The target was an XRE family transcriptional regulator, or possibly one domain of it. The site of interest lay mostly on its helices, with a few loop residues, and mixed hydrophobic side chains with polar and charged ones.

Target sequence: MDSASELRERVKTMRRSAMAAALRNINLHVFKSKASAKQLSEYVADRLEVEPIEVRLWLIGEGVPESHVAGLLAVLNENSVWARHQLLPSERLAKAYEEDLYA

The starting binder was a nanobody: EVQLVESGGGLVQPGGSLRLSCAASGFTFRTYNMAWFRQAPGKEREFVAESFFNGNTVYGASVVGRFTMSRDDSKNTVYLQMNSLRAEDTAVYYCAALGNSYEGLGILYWGQGTLVTVSS

The two are predicted to dock like this:
Amino acid sequence: MDSASELRERVKTMRRSAMAAALRNINLHVFKSKASAKQLSEYVADRLEVEPIEVRLWLIGEGVPESHVAGLLAVLNENSVWARHQLLPSERLAKAYEEDLYA
Amino acid sequence: EVQLVESGGGLVQPGGSLRLSCAASGFTFRTYNMAWFRQAPGKEREFVAESFFNGNTVYGASVVGRFTMSRDDSKNTVYLQMNSLRAEDTAVYYCAALGNSYEGLGILYWGQGTLVTVSS
Repeated sequence: MDSASELRERVKTMRRSAMAAALRNINLHVFKSKASAKQLSEYVADRLEVEPIEVRLWLIGEGVPESHVAGLLAVLNENSVWARHQLLPSERLAKAYEEDLYA
Repeated sequence: EVQLVESGGGLVQPGGSLRLSCAASGFTFRTYNMAWFRQAPGKEREFVAESFFNGNTVYGASVVGRFTMSRDDSKNTVYLQMNSLRAEDTAVYYCAALGNSYEGLGILYWGQGTLVTVSS
């Protein structure tokens, strides 16, 4: 895998991890950390007007799609401070973080 | 055996600063998101900060701009720098290691906690 492919995979991993963190944050504030992954997917799906399967696919794929980032941010920012780049880090941001982490 | 050991708690005056540490062992630290939570007496546990394994950090609304979380993968340690402390920051602070997959959305490991008291 070449350097460009490695960076794209890292960005996907970052976005997937951000989606998991978003669901944990929602679990804490809405469900007192008691909801199952299924319940969290259903709650987010209802709030964003998508099917629960789509939310599950975001968690194992590439995170929240750009079309839904604003909706997810609105839910998160009821109790936290999230910015778009924290859900959808760019390749430039991923590269910068890697250089700082492993330098 | 997995261990998360918090340290650095104590008594501090309002407006002061304190730095918490959490030393981790027994798992592959650099692949986990790490977080700080806190719980004040009689209140629900509150999210403070989460450091992604990639260096990205998210903060709770009550601490943004005052607290900074960082990680040092070479020492398997995360830190919480707390500035401009207020009485409402008084709590037991917990370190946590977090899952990042569909099946592992829960908190996988908790530390024992370290008490921070902000009082004049």

All complexes described here were modelled, so every binding outcome is a prediction and not a measurement. Residues are numbered sequentially along each chain, not by an antibody scheme. Each design was made from the template, meaning the best design so far. The first template was the starting nanobody, which could not be placed reliably on the target.

## Design 1: Y102F

Y102F seemed not to matter for predicted binding. Removing this hydroxyl from CDR3 left the binder's placement uncertain, and the change was not kept.

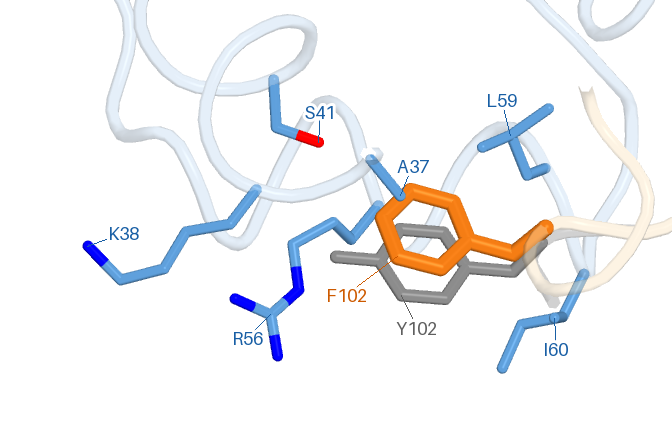
Y102F is shown with the old side chain gray, the new one orange, and target residues including K38, R56 and L59 blue. These views use one predicted model apiece and draw its polar contacts as dashes; the description keeps to bonds found in a majority of the models.

## Design 2: Y102F and L105I

Compared with the template, Y102F with L105I produced about equivalent predicted binding. Both CDR3 changes were conservative, no dependable pose emerged, and neither was retained.

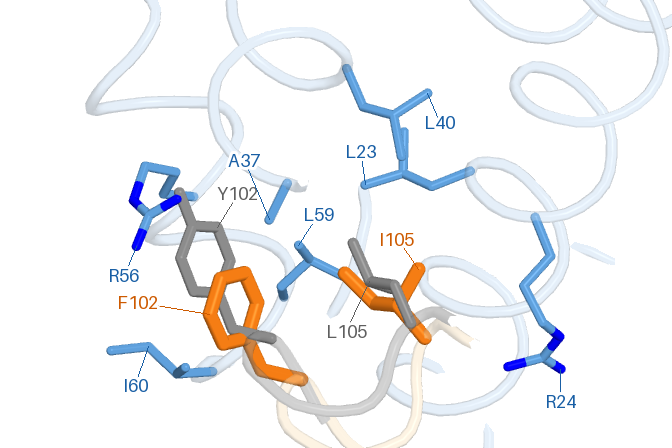
Y102F and L105I are shown with target L23, R24, L40 and L59.

## Design 3: V58L and N100L

Owing to V58L and N100L, the complex was predicted to weaken. The pair added hydrophobic bulk to CDR2 and CDR3, but without a trustworthy pose, no contact could explain the loss. Both were dropped.

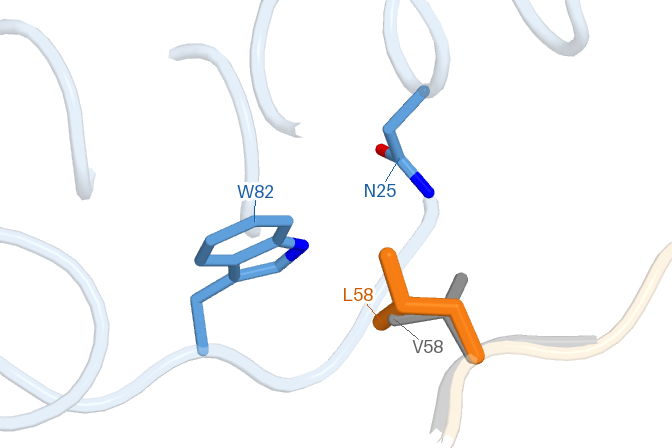
V58L is shown with target N25 and W82, the old binder overlaid on the new pose.

## Design 4: E50M and G99W

When introduced into this binder, E50M and G99W impaired predicted binding. CDR2 lost a charge and CDR3 lost a flexible glycine. The placement stayed unresolved, as did the cause, and the template stood.

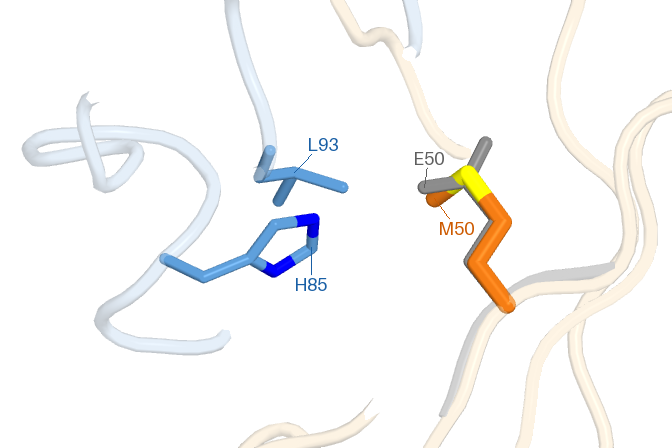
E50M is shown with target H85 and L93, the old binder overlaid on the new pose.

## Design 5: V58F and Y102L

V58F with Y102L seemed to hurt predicted binding. An aromatic ring entered CDR2 and another left CDR3, with no reliable contacts to show which mattered. Neither change was kept.

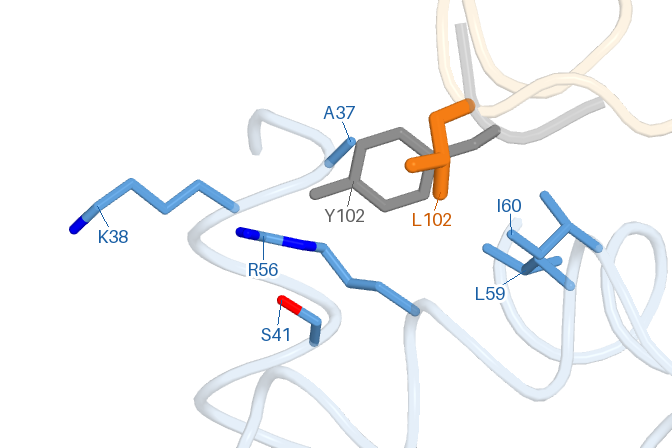
Y102L is shown with target K38, R56, L59 and I60.

## Design 6: E50F and L105D

Relative to the template, E50F with L105D gave looser predicted binding. An acid became hydrophobic in CDR2, and the reverse happened in CDR3. The pose was too uncertain to interpret, and the pair was discarded.

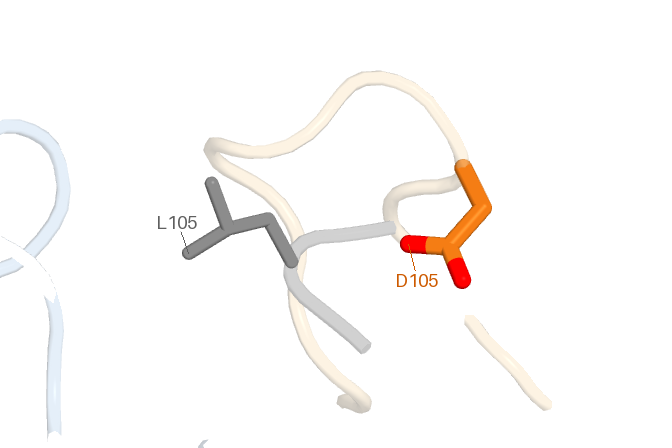
L105D is shown with the old binder overlaid on the new pose and no target residue near enough to draw.

## Design 7: V58F and L98E

With V58F and L98E, the modelled complex weakened. These added bulk to CDR2 and charge to CDR3, again without a settled interface to explain the result. The starting nanobody remained the template.

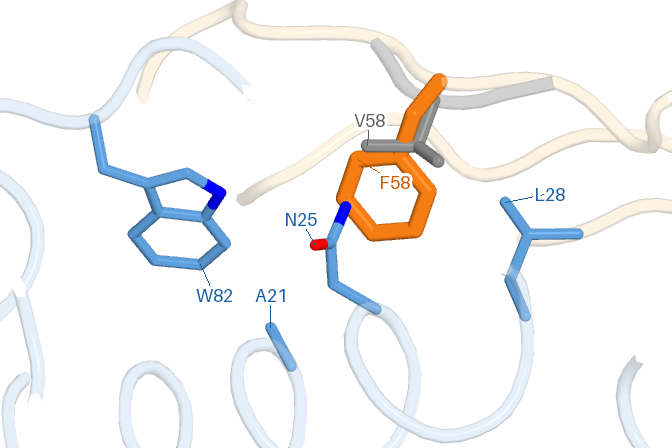
V58F is shown with target A21, N25, L28 and W82, the old binder overlaid on the new pose.

## Design 8: N54Y

Introducing N54Y greatly improved predicted binding. The previously unplaced binder now had a defined pose, with Y54 of CDR2 nestled against target M14, P89, L93 and Y97. These residues formed a largely hydrophobic patch, which a broad aromatic ring could probably cover far better than a small, polar asparagine. This design became the template.

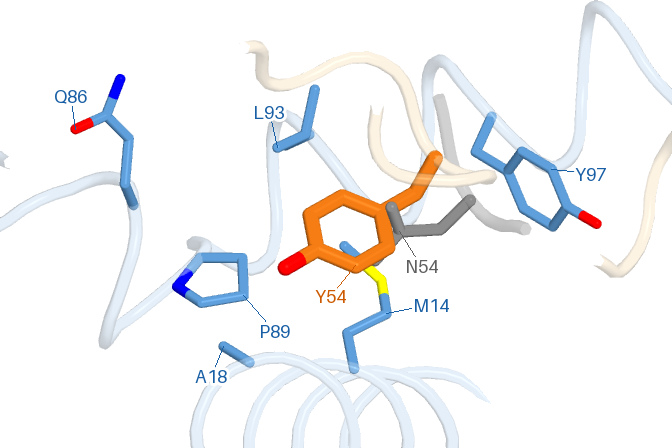
N54Y is shown with target M14, P89, L93 and Y97.

## Design 9: F53G and L98S

F53G with L98S appeared to hurt predicted binding severely. In CDR2, F53 had rested against target M14, S17 and Y97, whereas glycine only grazed Y97. In CDR3, S98 kept leucine's contact with target R24 and added a hydrogen bond to it. Binder N56 also moved its hydrogen bond from the backbone of target H85 to that of Q86.

Losing the ring plausibly cost more than the new bond returned, although the two changes were not tested separately. Both were dropped.

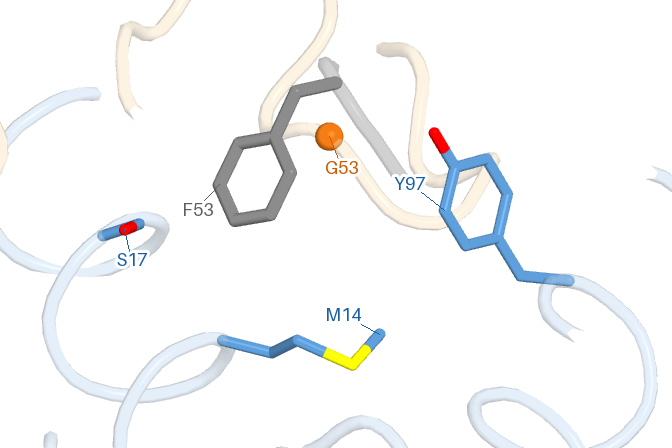
F53G is shown with target M14, S17 and Y97.

## Design 10: F53Y and N100P

Compared with the template, F53Y with N100P produced tighter predicted binding. Y53 kept a ring against target M14 and Y97 but gave up S17. In CDR3, N100 had only brushed target S17, A20 and R24, and proline made no lasting contact.

Elsewhere, binder Y54 gained a hydrogen bond to the backbone of target M14, and binder A61 met target S80. These gains may have outweighed two apparent costs: binder G99 lost its backbone hydrogen bond to target R24, and binder D73 approached the similarly charged target D100. Proline may also have stiffened its loop, but neither change could be credited alone. Both entered the template.

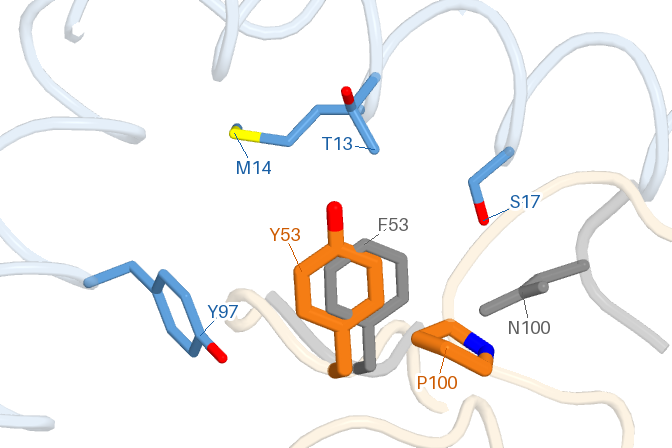
F53Y and N100P are shown with target T13, M14, S17 and Y97.

## Design 11: Y53T and L98W

Owing to Y53T and L98W, the complex was predicted to weaken sharply. Threonine replaced the ring's packing against target M14 and Y97 with a backbone hydrogen bond to Y97, while W98 lay against target R24 as leucine had. Binder Y54 and N56 both lost their hydrogen bonds to the target backbone.

A new contact between binder L105 and target L40 did not compensate, nor did separating binder D73 from target D100. The ring at position 53 may have supported its CDR2 neighbours, though tryptophan's bulk could also have disturbed the fit. The template stood.

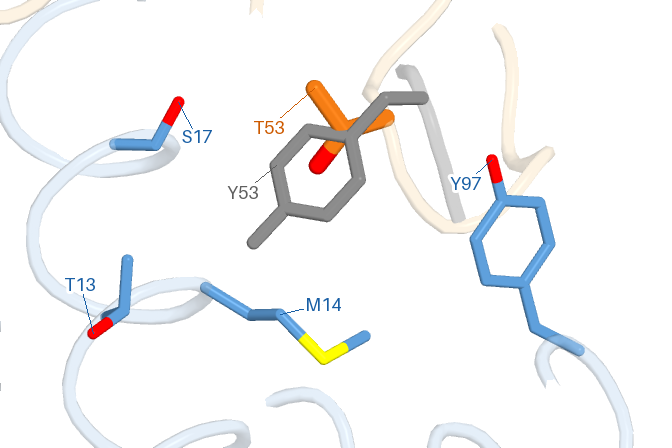
Y53T is shown with target T13, M14, S17 and Y97.

## Design 12: Y54N

When introduced into the template, the reversion Y54N greatly impaired predicted binding. Tyrosine had touched target M14, P89, L93 and Y97 and hydrogen-bonded to the M14 backbone. With asparagine, the binder again lacked a reliable pose, suggesting that Y54 anchored the interface even with Y53 and P100 present. Tyrosine stayed.

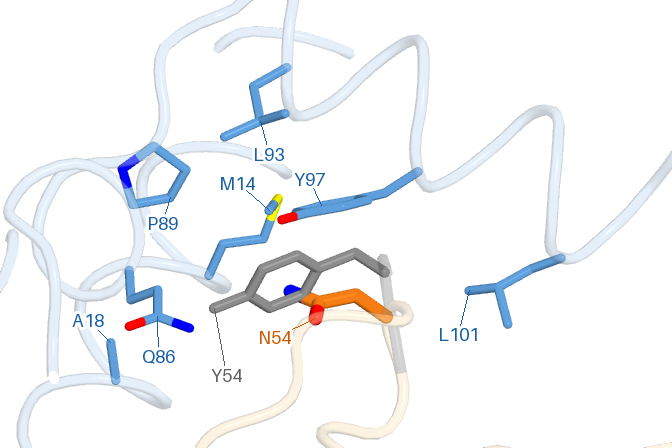
Y54N is shown with target M14, P89, L93 and Y97.

## Design 13: Y54I

Y54I seemed to hurt predicted binding badly. Isoleucine touched target R10 and M14, but lost P89, L93, Y97 and the hydrogen bond. Binder Y53 also parted from target Y97, and binder R30 from target L101. Hydrophobicity alone was apparently insufficient without tyrosine's reach, flat face or hydroxyl, and the change was rejected.

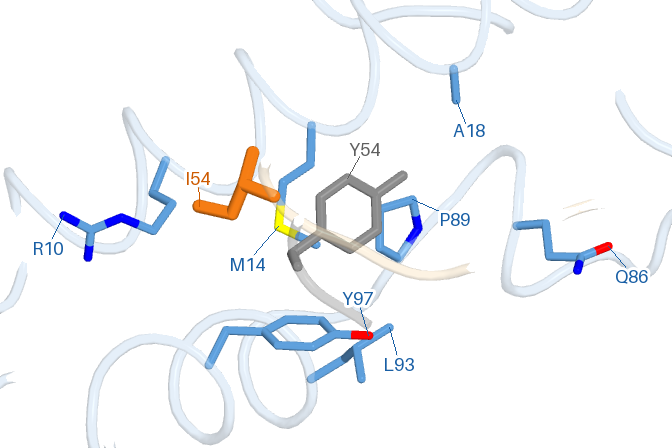
Y54I is shown with target R10, M14, P89, L93 and Y97.

## Design 14: Y54P and L98Q

Set against the template, Y54P with L98Q gave much looser predicted binding. The pose shifted, and proline met target L101 in place of tyrosine's patch. Q98 kept the contact with target R24 and added a hydrogen bond, but binder R30, N56 and A61 each lost an interaction. The result fitted the other losses of Y54, though L98Q may have contributed. Neither was kept.

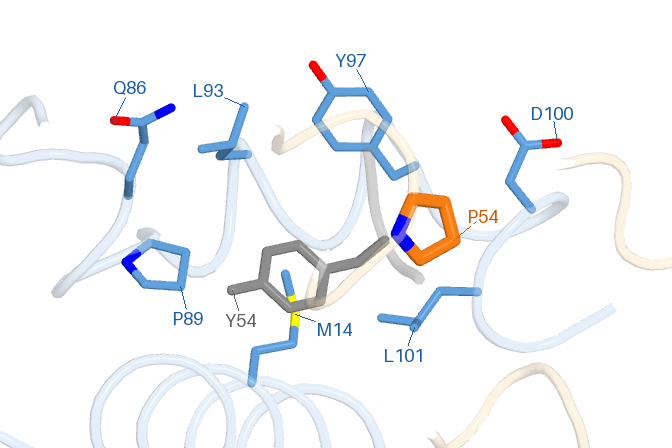
Y54P is shown with target M14, L93, Y97 and L101.

## Design 15: Y59D

As a result of Y59D, the modelled complex weakened. This CDR2 position kept its backbone-to-backbone hydrogen bond with target V81, so its own contacts did not explain the loss. Binder N56 no longer rested against target Q86, hinting at an indirect effect on the loop. Y59 was retained.

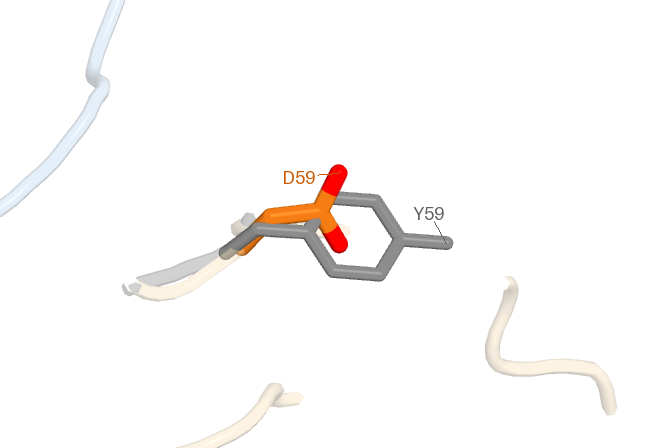
Y59D is shown with no target residue near enough to draw.

## Design 16: N56E and Y59H

Introduced together, N56E and Y59H impaired predicted binding. In CDR2, N56 had hydrogen-bonded to the backbone of target H85 and leaned on Q86, whereas glutamate bonded to H85 and touched L93. H59 preserved the backbone bond with target V81. Either the longer, charged side chain or the loss of Y59 could have been responsible, and both changes were dropped.

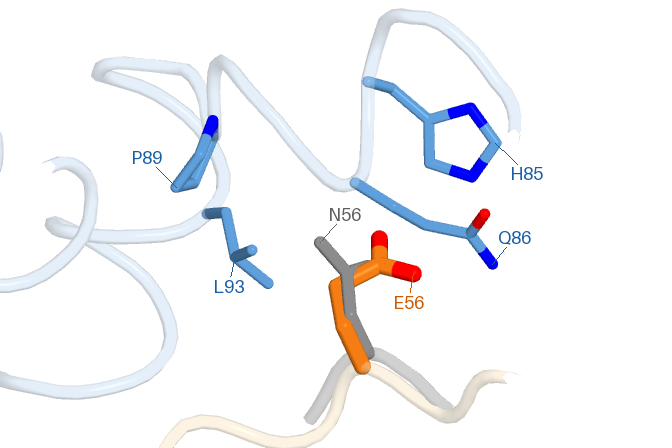
N56E is shown with target H85, Q86, P89 and L93.

## Design 17: N56H

N56H appeared to make little difference to predicted binding. Histidine gave up the hydrogen bond to the backbone of target H85, but spread its packing from Q86 to H85, P89 and L93 as well. Broader contact may have balanced the lost bond. The template kept N56.

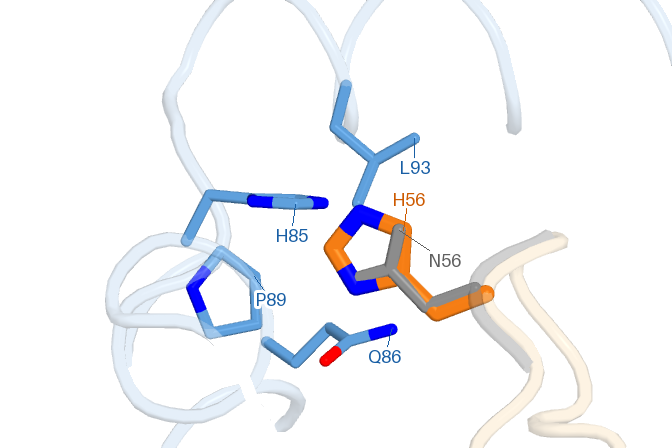
N56H is shown with target H85, Q86, P89 and L93.

## Design 18: L98I and L105R

Compared with the template, L98I with L105R produced tighter predicted binding. I98 lay against target R24 as leucine had. L105 had touched target L23 and L59, whereas arginine found no consistent partner, so the contacts did not explain the gain. A branched isoleucine or a water-exposed arginine might have suited the shape of CDR3, but neither was tested alone. Both were carried forward.

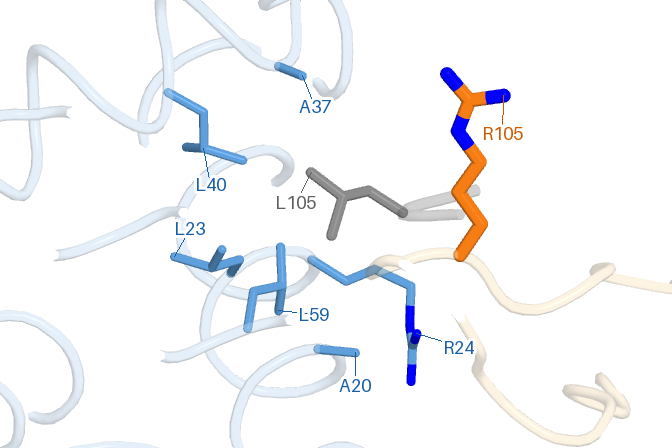
L105R is shown with target L23, R24, L40 and L59.

## The resulting binder

Design 18 was the best overall, carrying F53Y, N54Y, L98I, N100P and L105R. It had a confidently modelled interface and far better predicted binding than the start.

Final sequence: EVQLVESGGGLVQPGGSLRLSCAASGFTFRTYNMAWFRQAPGKEREFVAESFYYGNTVYGASVVGRFTMSRDDSKNTVYLQMNSLRAEDTAVYYCAAIGPSYEGRGILYWGQGTLVTVSS

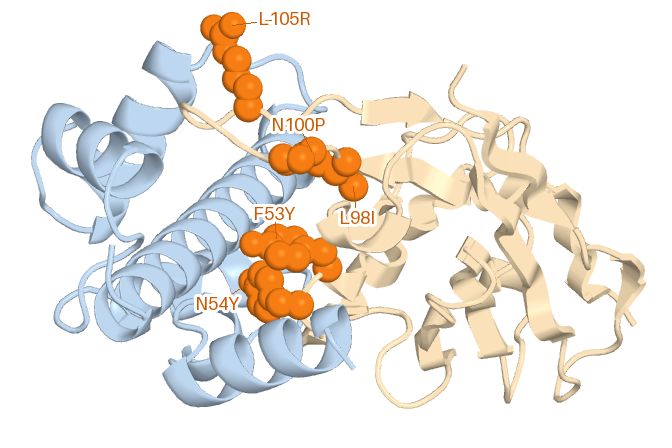
The whole final complex is shown with the target pale blue, the binder pale orange and the side chains that differ from the start as orange spheres.

## What the target wanted

Above all, the predictions favored tyrosine at binder position 54, covering target M14, P89, L93 and Y97 and hydrogen-bonding to the M14 backbone. They also favored an aromatic ring at position 53, beside target Y97, although that evidence came from paired changes. Binder position 56 accepted asparagine or histidine near target H85 and Q86, and position 59 did best as tyrosine. In CDR3, the better designs had leucine or isoleucine at 98 against target R24, while P100 and R105 needed no steady contact.

Unchanged residues completed the modelled interface. Binder E50 and E44 formed salt bridges with target R24 and K32, respectively. Binder F37 and F47 met target L28 and H29, and binder F52 and V58 both touched target W82.

The predictions argued against replacing Y54, removing the ring at 53 or putting aspartate at 59. Designs that altered binder E50 or enlarged V58 also fared worse, though always alongside another change. Added hydrogen bonds never rescued a design that had lost aromatic packing at position 53 or 54.